# Redesigning a nanobody against a flavodoxin-like domain

The starting design was a 115-residue nanobody set against a flavodoxin-like fold domain-containing protein from Bacteroidota. All structures here were computed, and every shift in binding is a prediction, not a measurement.

Target sequence: MKTLIVLAHPNYGASVSNKALLEAFKEGEVIVHDLGAAFKDGKFDVAAEQKLLEAHDRVIFQYPTYWFNVPTLLKQYLDEVFAHGWAYGGGGEALKGKEFAVVTTVGQPVTNYCKEILGFTIEEIVLPMKATISYVKGKFIGLVCLGRDKTLQAFIPDELSRAKEAYRRLAL

Starting nanobody: QVQLQESGGGLVQPGGSLRLSCAASGSVSSIQGMGWYRQPPGKQREWVATIYSDGVIVYADSVKGRFAISRDNAKNTVYLQMNDLKPEDTAVYYCNAIMSFSESWGQGTQVTVSS

Backbone model:
Amino acid sequence: MKTLIVLAHPNYGASVSNKALLEAFKEGEVIVHDLGAAFKDGKFDVAAEQKLLEAHDRVIFQYPTYWFNVPTLLKQYLDEVFAHGWAYGGGGEALKGKEFAVVTTVGQPVTNYCKEILGFTIEEIVLPMKATISYVKGKFIGLVCLGRDKTLQAFIPDELSRAKEAYRRLAL
Amino acid sequence: QVQLQESGGGLVQPGGSLRLSCAASGSVSSIQGMGWYRQPPGKQREWVATIYSDGVIVYADSVKGRFAISRDNAKNTVYLQMNDLKPEDTAVYYCNAIMSFSESWGQGTQVTVSS
């Protein structure tokens, strides 16, 4: 099993939550593909990105939730790399049967993402990603979400350790 | 920091072969992939091949079947065996090392394919 983590954080160096999630892994257990580093001169090298995706059995998108959606960096990656004739359309089936997962972070407790508090769930927020994976005929295998205490901006006891354990199960 | 030293470039006739080497030093345990790019005269640098620490190897379509990338982990050295060389393979070849959040580049080595 070869797992690629596609990390889409526009300011990873300042991210507490996304750094903490990657601490679930020892050096060499996964390949972390930083889209911030891969994005050069306003675009991605589509051929190189497509070959990298083709070569891995499992692809995990890791990103902070920005305005209940993906960051612009991940959106542009999908727009450029999931191309017509490769990922879909014109006989494009390069991602068919490939396993995909989502690992995302939010700025408040995950338990707030329910009908009674925010009015929607984490599952509902990630539906566009699940739809994308389904459309390219991939297999969505799971979702991990890590939140924080809204007031203290600190991890909630056990939420980090559970997220890291779930992340290991998705990736390994 | 990772430092890279390329070698093996030169002049070769069409149809010939060359083997490029790239030795890594410094913080080598942080390397998750190594590979090659090339810059043809008057053109932008283009990706050639990469070998990842998980054993994944990927090639650009223009070199697949003619070039072979390999790694000697004991020497922290990556090789590019270039066979059936063509004039369009003429370029400065750069070694690259990929860490999770950074990359390092070598100085480049000239490969010239000319009759």

Residues are numbered sequentially along each chain, without an antibody numbering scheme. In CDR1, the nanobody's Ser30 made a backbone hydrogen bond with target Glu27, while Gln32 lay against target Ile31 and hydrogen-bonded to the backbone of target Val32. From CDR2, Tyr52, Asp54, Val56 and Val58 covered a patch formed by the target's Lys2, Ile31, Lys51, Leu52, Ala55 and His56.

In the framework, Trp47 rested on target Ala48 and Lys51, and Asp61 formed a salt bridge with that lysine. CDR3 placed Phe101 among the target's Leu7, Tyr12, Val32 and Asp34, and paired Glu103 with target Lys40.

Trial 1. The substitution p.Val58Leu, in CDR2, gave a predicted gain over the starting design. Valine had touched target Lys51, and the longer leucine also reached Leu52 on the same helix, probably burying more nonpolar surface. Elsewhere, the nanobody's Phe101 picked up target Leu22, and its Asp54 lost a backbone hydrogen bond with target Lys2. This design became the running best.

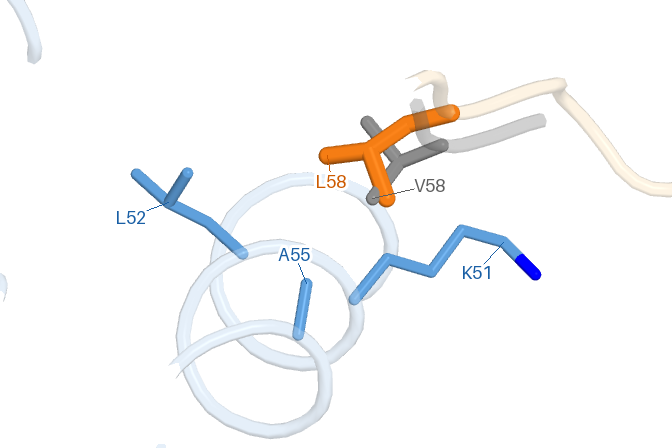
The p.Val58Leu substitution beside target Lys51, Leu52 and Ala55, with the old side chain in gray, the new one in orange and target residues in blue. Dashes in these pictures mark polar contacts in a single prediction; the text follows the consensus of the predictions, so the two can differ.

Trial 2. With p.Asp54Trp, also in CDR2, predicted affinity was far lower. Aspartate had sat against target Ile31 and hydrogen-bonded to His56, whereas the variant could not be placed reliably. A bulky indole may have been unable to fit there or to keep that bond. The running best stayed.

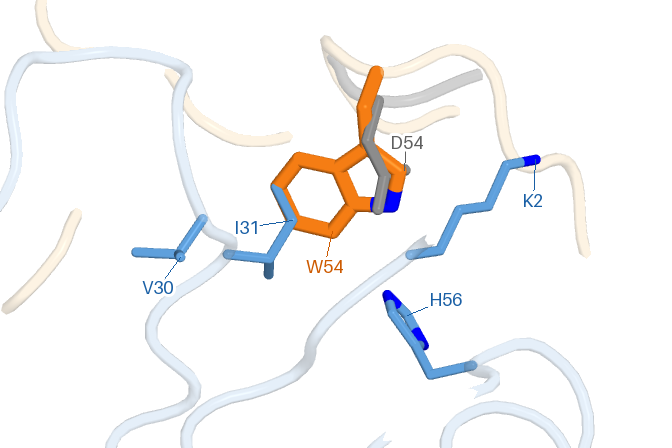
The p.Asp54Trp variant laid onto the earlier design's pose, with target Lys2, Val30, Ile31 and His56.

Trial 3. In CDR1, p.Ser29Asn left predicted binding about the same. Serine and asparagine both only grazed target Glu27, so the amide apparently had little to work with. The nanobody's Trp47 lost its contact with target Ala48 at no evident cost, and the substitution was not kept.

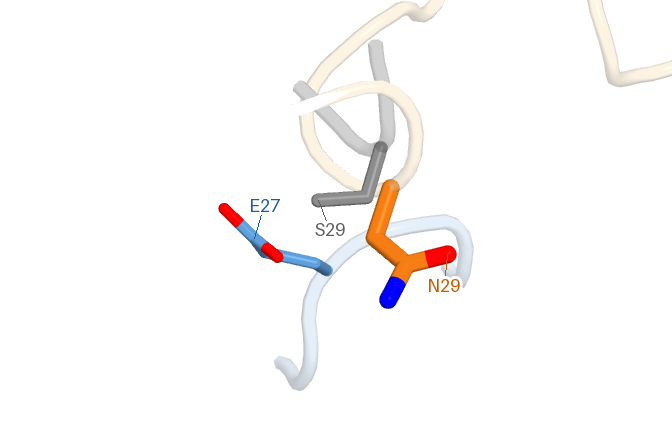
A close-up of p.Ser29Asn with target Glu27.

Trial 4. The pair p.Ser29Lys/p.Tyr59Asn, in CDR1 and CDR2, was computed to be roughly neutral. Lysine might have paired with target Glu27, but it stayed as marginal as serine. Position 59 merely brushed target Lys51 before and after. Neither substitution was carried forward.

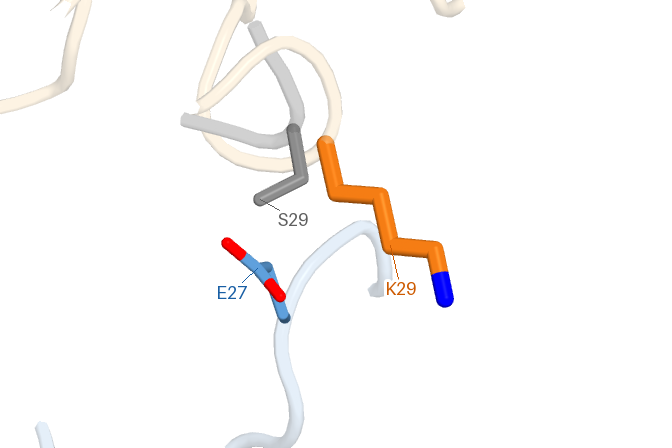
The p.Ser29Lys substitution with target Glu27.

Trial 5. The variant carrying p.Leu58Ser in CDR2 was expected to be a much weaker binder. Leucine had covered target Lys51 and Leu52, and with serine no dependable binding arrangement emerged. A short, polar side chain presumably could not replace that nonpolar contact. Leucine was retained.

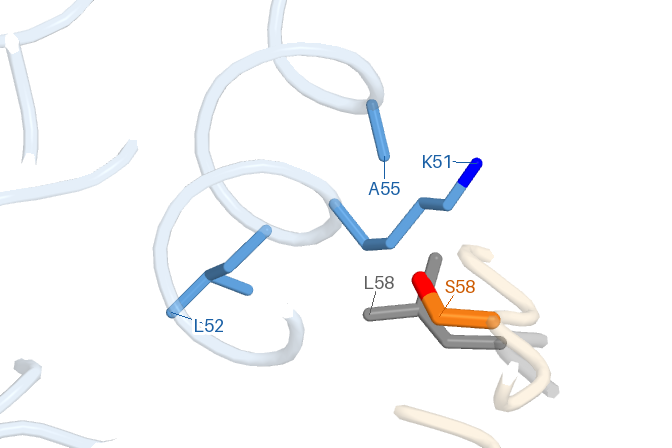
A view of p.Leu58Ser with target Lys51, Leu52 and Ala55.

Trial 6. Back in CDR1, p.Ser29Val made little difference to predicted affinity. Valine skimmed target Glu27 just as serine had, suggesting that there was no nonpolar surface within its reach. The running best was unchanged.

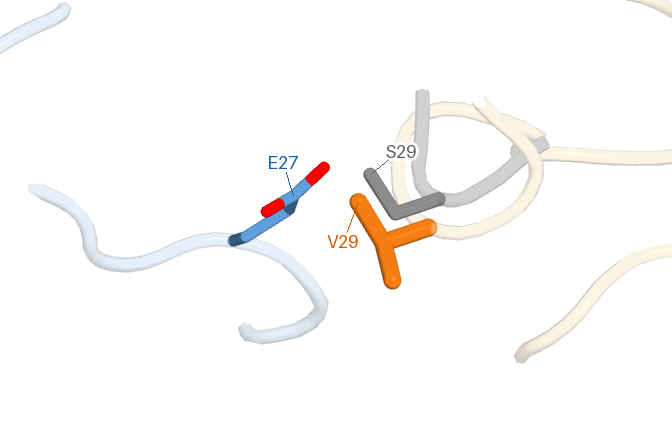
The p.Ser29Val substitution shown with target Glu27.

Trial 7. At the same position, p.Ser29Glu was predicted to bind about as well as the running best. Contact with target Glu27 remained minimal, and the nanobody's Phe101 slipped off target Leu22. Since neither charge had registered, position 29 probably lay too far toward the edge to matter. Serine stayed.

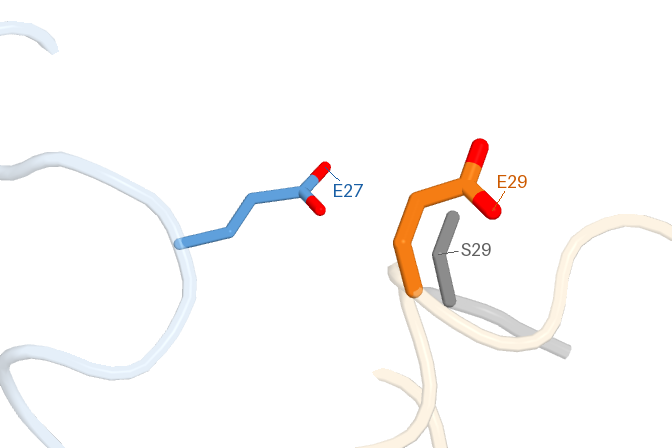
A close-up of p.Ser29Glu with target Glu27.

Trial 8. Introducing p.Leu58Trp in CDR2 brought a large predicted loss. Leucine's fit against target Lys51 and Leu52 gave way to an uncertain placement of the nanobody. Being hydrophobic was evidently not enough, and the rigid rings may have crowded the helix. The substitution was dropped.

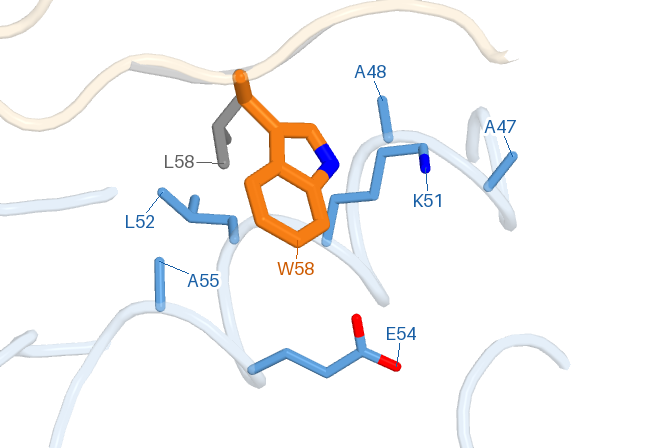
The p.Leu58Trp variant laid onto the earlier design's pose, with target Ala47, Ala48, Lys51, Leu52, Glu54 and Ala55.

Trial 9. The CDR1 substitution p.Gln32Phe was computed to be highly unfavorable. Glutamine had leaned on target Ile31 and hydrogen-bonded to the backbone of target Val32, in a strand. The variant had no trustworthy modelled complex, plausibly because a phenyl ring cannot satisfy a backbone polar group. Glutamine was kept.

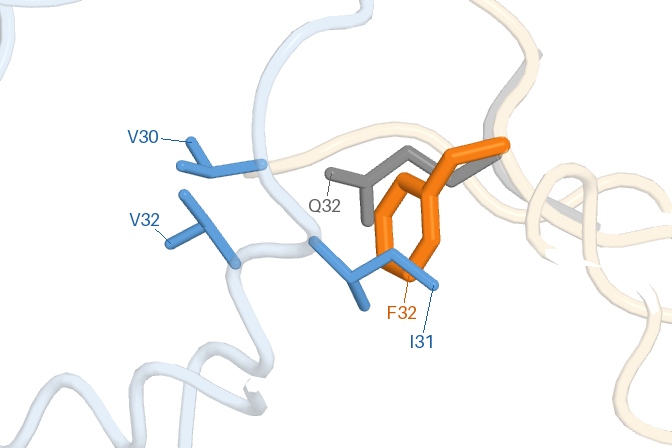
The p.Gln32Phe substitution with target Val30, Ile31 and Val32.

Trial 10. Predicted affinity was much lower with p.Leu58Arg in CDR2, and the binding geometry became doubtful. Where leucine had met target Lys51 and Leu52, arginine would have put a long, positive side chain next to a lysine. Together with the serine and tryptophan results, this suggested a need for a moderately sized aliphatic residue. Leucine remained.

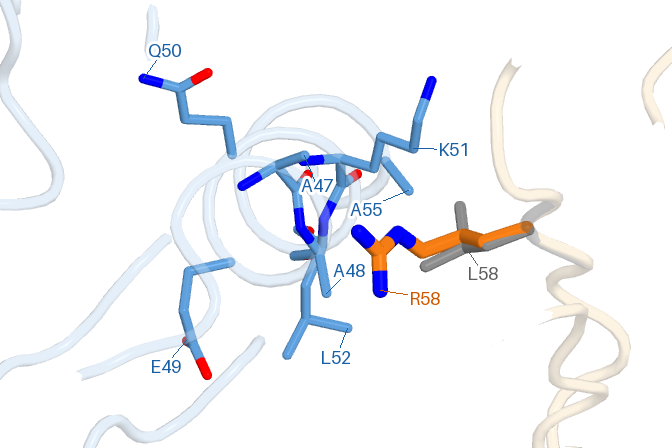
The p.Leu58Arg variant laid onto the earlier design's pose, with target Ala47 through Leu52 and Ala55.

Trial 11. With p.Gln32Ile in CDR1, the nanobody was predicted to bind far worse and again lacked a convincing position. Isoleucine might seem a good partner for target Ile31, but its side chain cannot reproduce glutamine's hydrogen bond to target Val32. Both nonpolar replacements thus pointed to the value of the amide, and the running best stood.

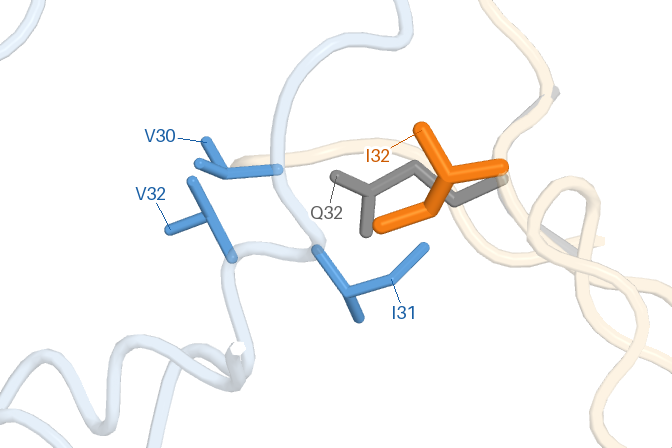
A view of p.Gln32Ile with target Val30, Ile31 and Val32.

Trial 12. In CDR2, p.Asp54Asn produced a large predicted gain. Asparagine touched target Ile31 and hydrogen-bonded to His56 just as aspartate had, so the contacts alone did not explain the result. One possibility is that a neutral amide of nearly the same shape costs less to bury beside isoleucine than a charged carboxylate. This became the running best.

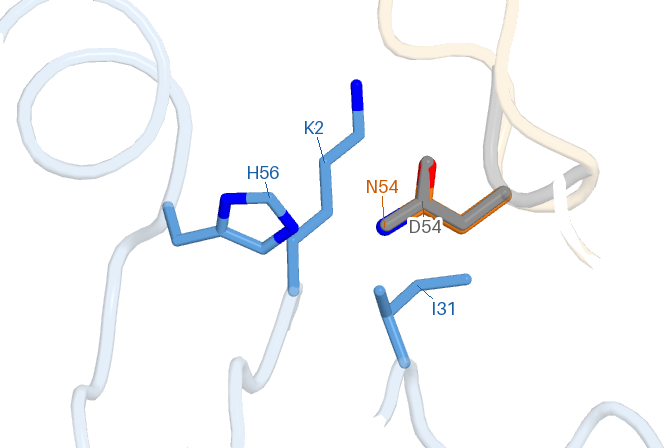
The p.Asp54Asn substitution with target Lys2, Ile31 and His56.

Trial 13. The CDR3 substitution p.Phe101Leu was computed to be favorable. Phenylalanine had contacted the target's Leu7, Tyr12, Leu22, Val32 and Asp34, while leucine kept only Tyr12. The shrinking footprint did not account for the outcome, although the ring may have been an awkward fit. Leucine was carried into the running best.

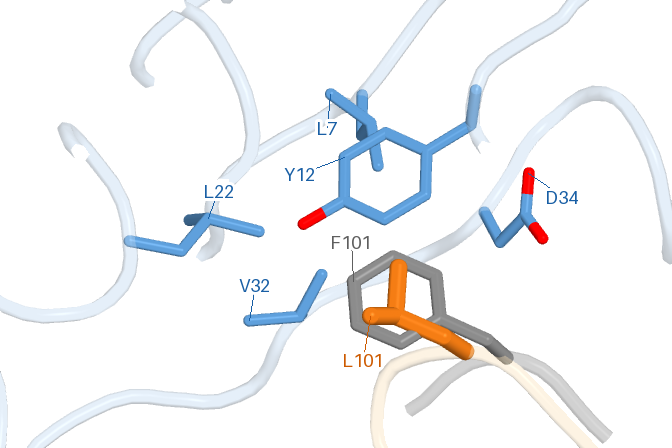
A close-up of p.Phe101Leu with target Leu7, Tyr12, Leu22, Val32 and Asp34.

Trial 14. Next door in CDR3, p.Ser100Asp was expected to make a far weaker binder. Serine had rested against target Val32, and the aspartate variant settled into no credible complex. A short carboxylate may have been poorly accommodated beside this nonpolar residue and nearby backbone carbonyls. It was not adopted.

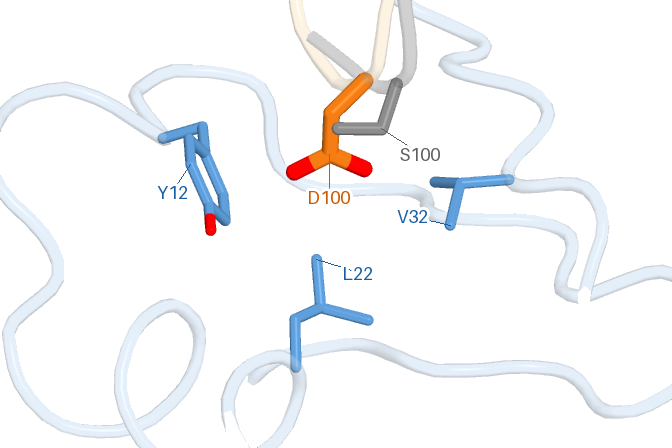
The p.Ser100Asp variant laid onto the earlier design's pose, with target Tyr12, Leu22 and Val32.

Trial 15. A large predicted loss followed p.Tyr52Leu in CDR2. The tyrosine had spanned the target's strand residue Ile31 and helix residue Leu52, and without it the nanobody's placement was unreliable. Leucine probably lacked the reach and flat face to bridge the two. Tyrosine was retained.

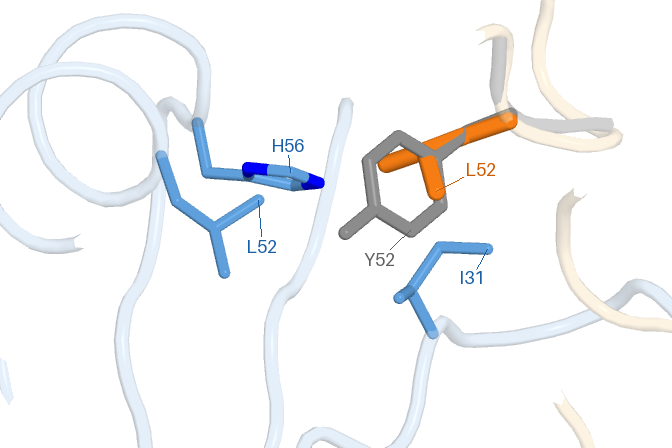
The p.Tyr52Leu variant laid onto the earlier design's pose, with target Ile31, Leu52 and His56.

Trial 16. The design with p.Asn54Pro in CDR2 was predicted to bind much worse. Asparagine had engaged target Ile31 and His56, but the proline version yielded no well-defined complex. Proline has no side-chain group for the histidine hydrogen bond, and its ring may also have distorted the loop. Asparagine stayed.

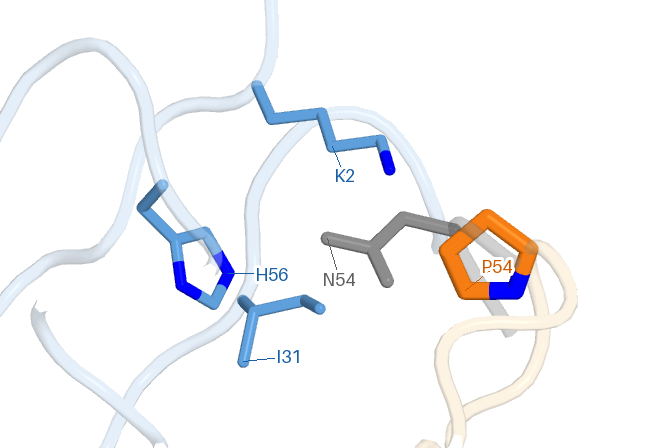
The p.Asn54Pro substitution with target Lys2, Ile31 and His56.

Trial 17. For p.Ser53Val/p.Ser100Arg, in CDR2 and CDR3, predicted affinity was higher. Position 53 remained peripheral, with valine grazing target Gly28 as well as Ile31. Arginine preserved serine's contact with target Val32 and added hydrogen bonds to the backbone of target Leu22, Phe25 and Lys26. A guanidinium group suits backbone carbonyls, which would also fit the result with aspartate, but neither substitution was tested alone, so the credit could not be assigned. Both were kept.

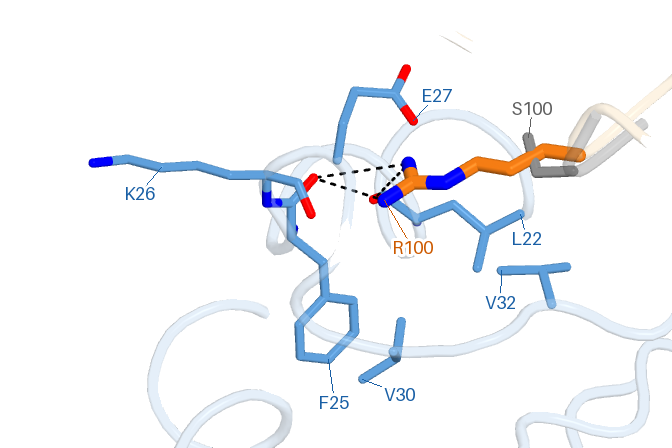
The p.Ser100Arg substitution with target Leu22, Phe25, Lys26, Glu27, Val30 and Val32.

The best design overall carried p.Ser53Val/p.Asp54Asn/p.Val58Leu/p.Ser100Arg/p.Phe101Leu. It was predicted to bind far better than the starting nanobody, and its interface was modelled with confidence.

Final nanobody: QVQLQESGGGLVQPGGSLRLSCAASGSVSSIQGMGWYRQPPGKQREWVATIYVNGVILYADSVKGRFAISRDNAKNTVYLQMNDLKPEDTAVYYCNAIMRLSESWGQGTQVTVSS

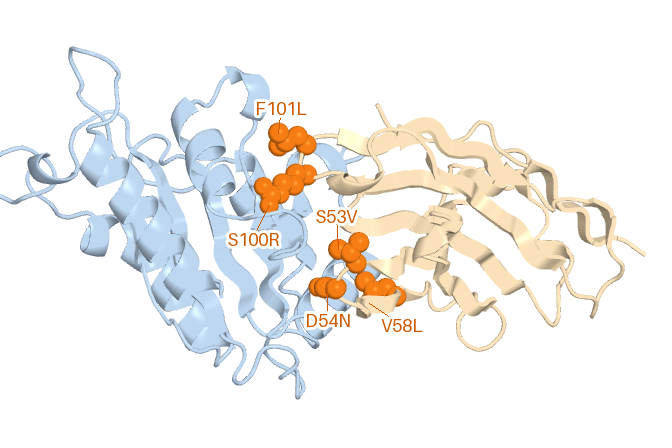
The whole final complex, with the target in pale blue, the nanobody in pale orange and the side chains that differ from the start as orange spheres.

For this target, the predictions favor a closely fitted nonpolar patch supported by specific hydrogen bonds. On the nanobody, that means an aromatic Tyr52 across target Ile31 and Leu52, a medium-sized aliphatic Leu58 against target Lys51 and Leu52, and neutral amides at positions 32 and 54 for the target's Val32 backbone and His56. In CDR3 they favor leucine over phenylalanine at 101, and Arg100 facing the target backbone, at least when accompanied by Val53. The nanobody's Trp47, Val56 and the salt bridges from Asp61 and Glu103 remained in the interface but were never varied, nor was its Arg45, which ended up near the like-charged target Lys40.

The predictions argue against nonpolar replacements at nanobody position 32, leucine at 52, tryptophan or proline at 54, small polar, bulky or positive residues at 58, and aspartate at 100. Position 29 appears to offer little either way.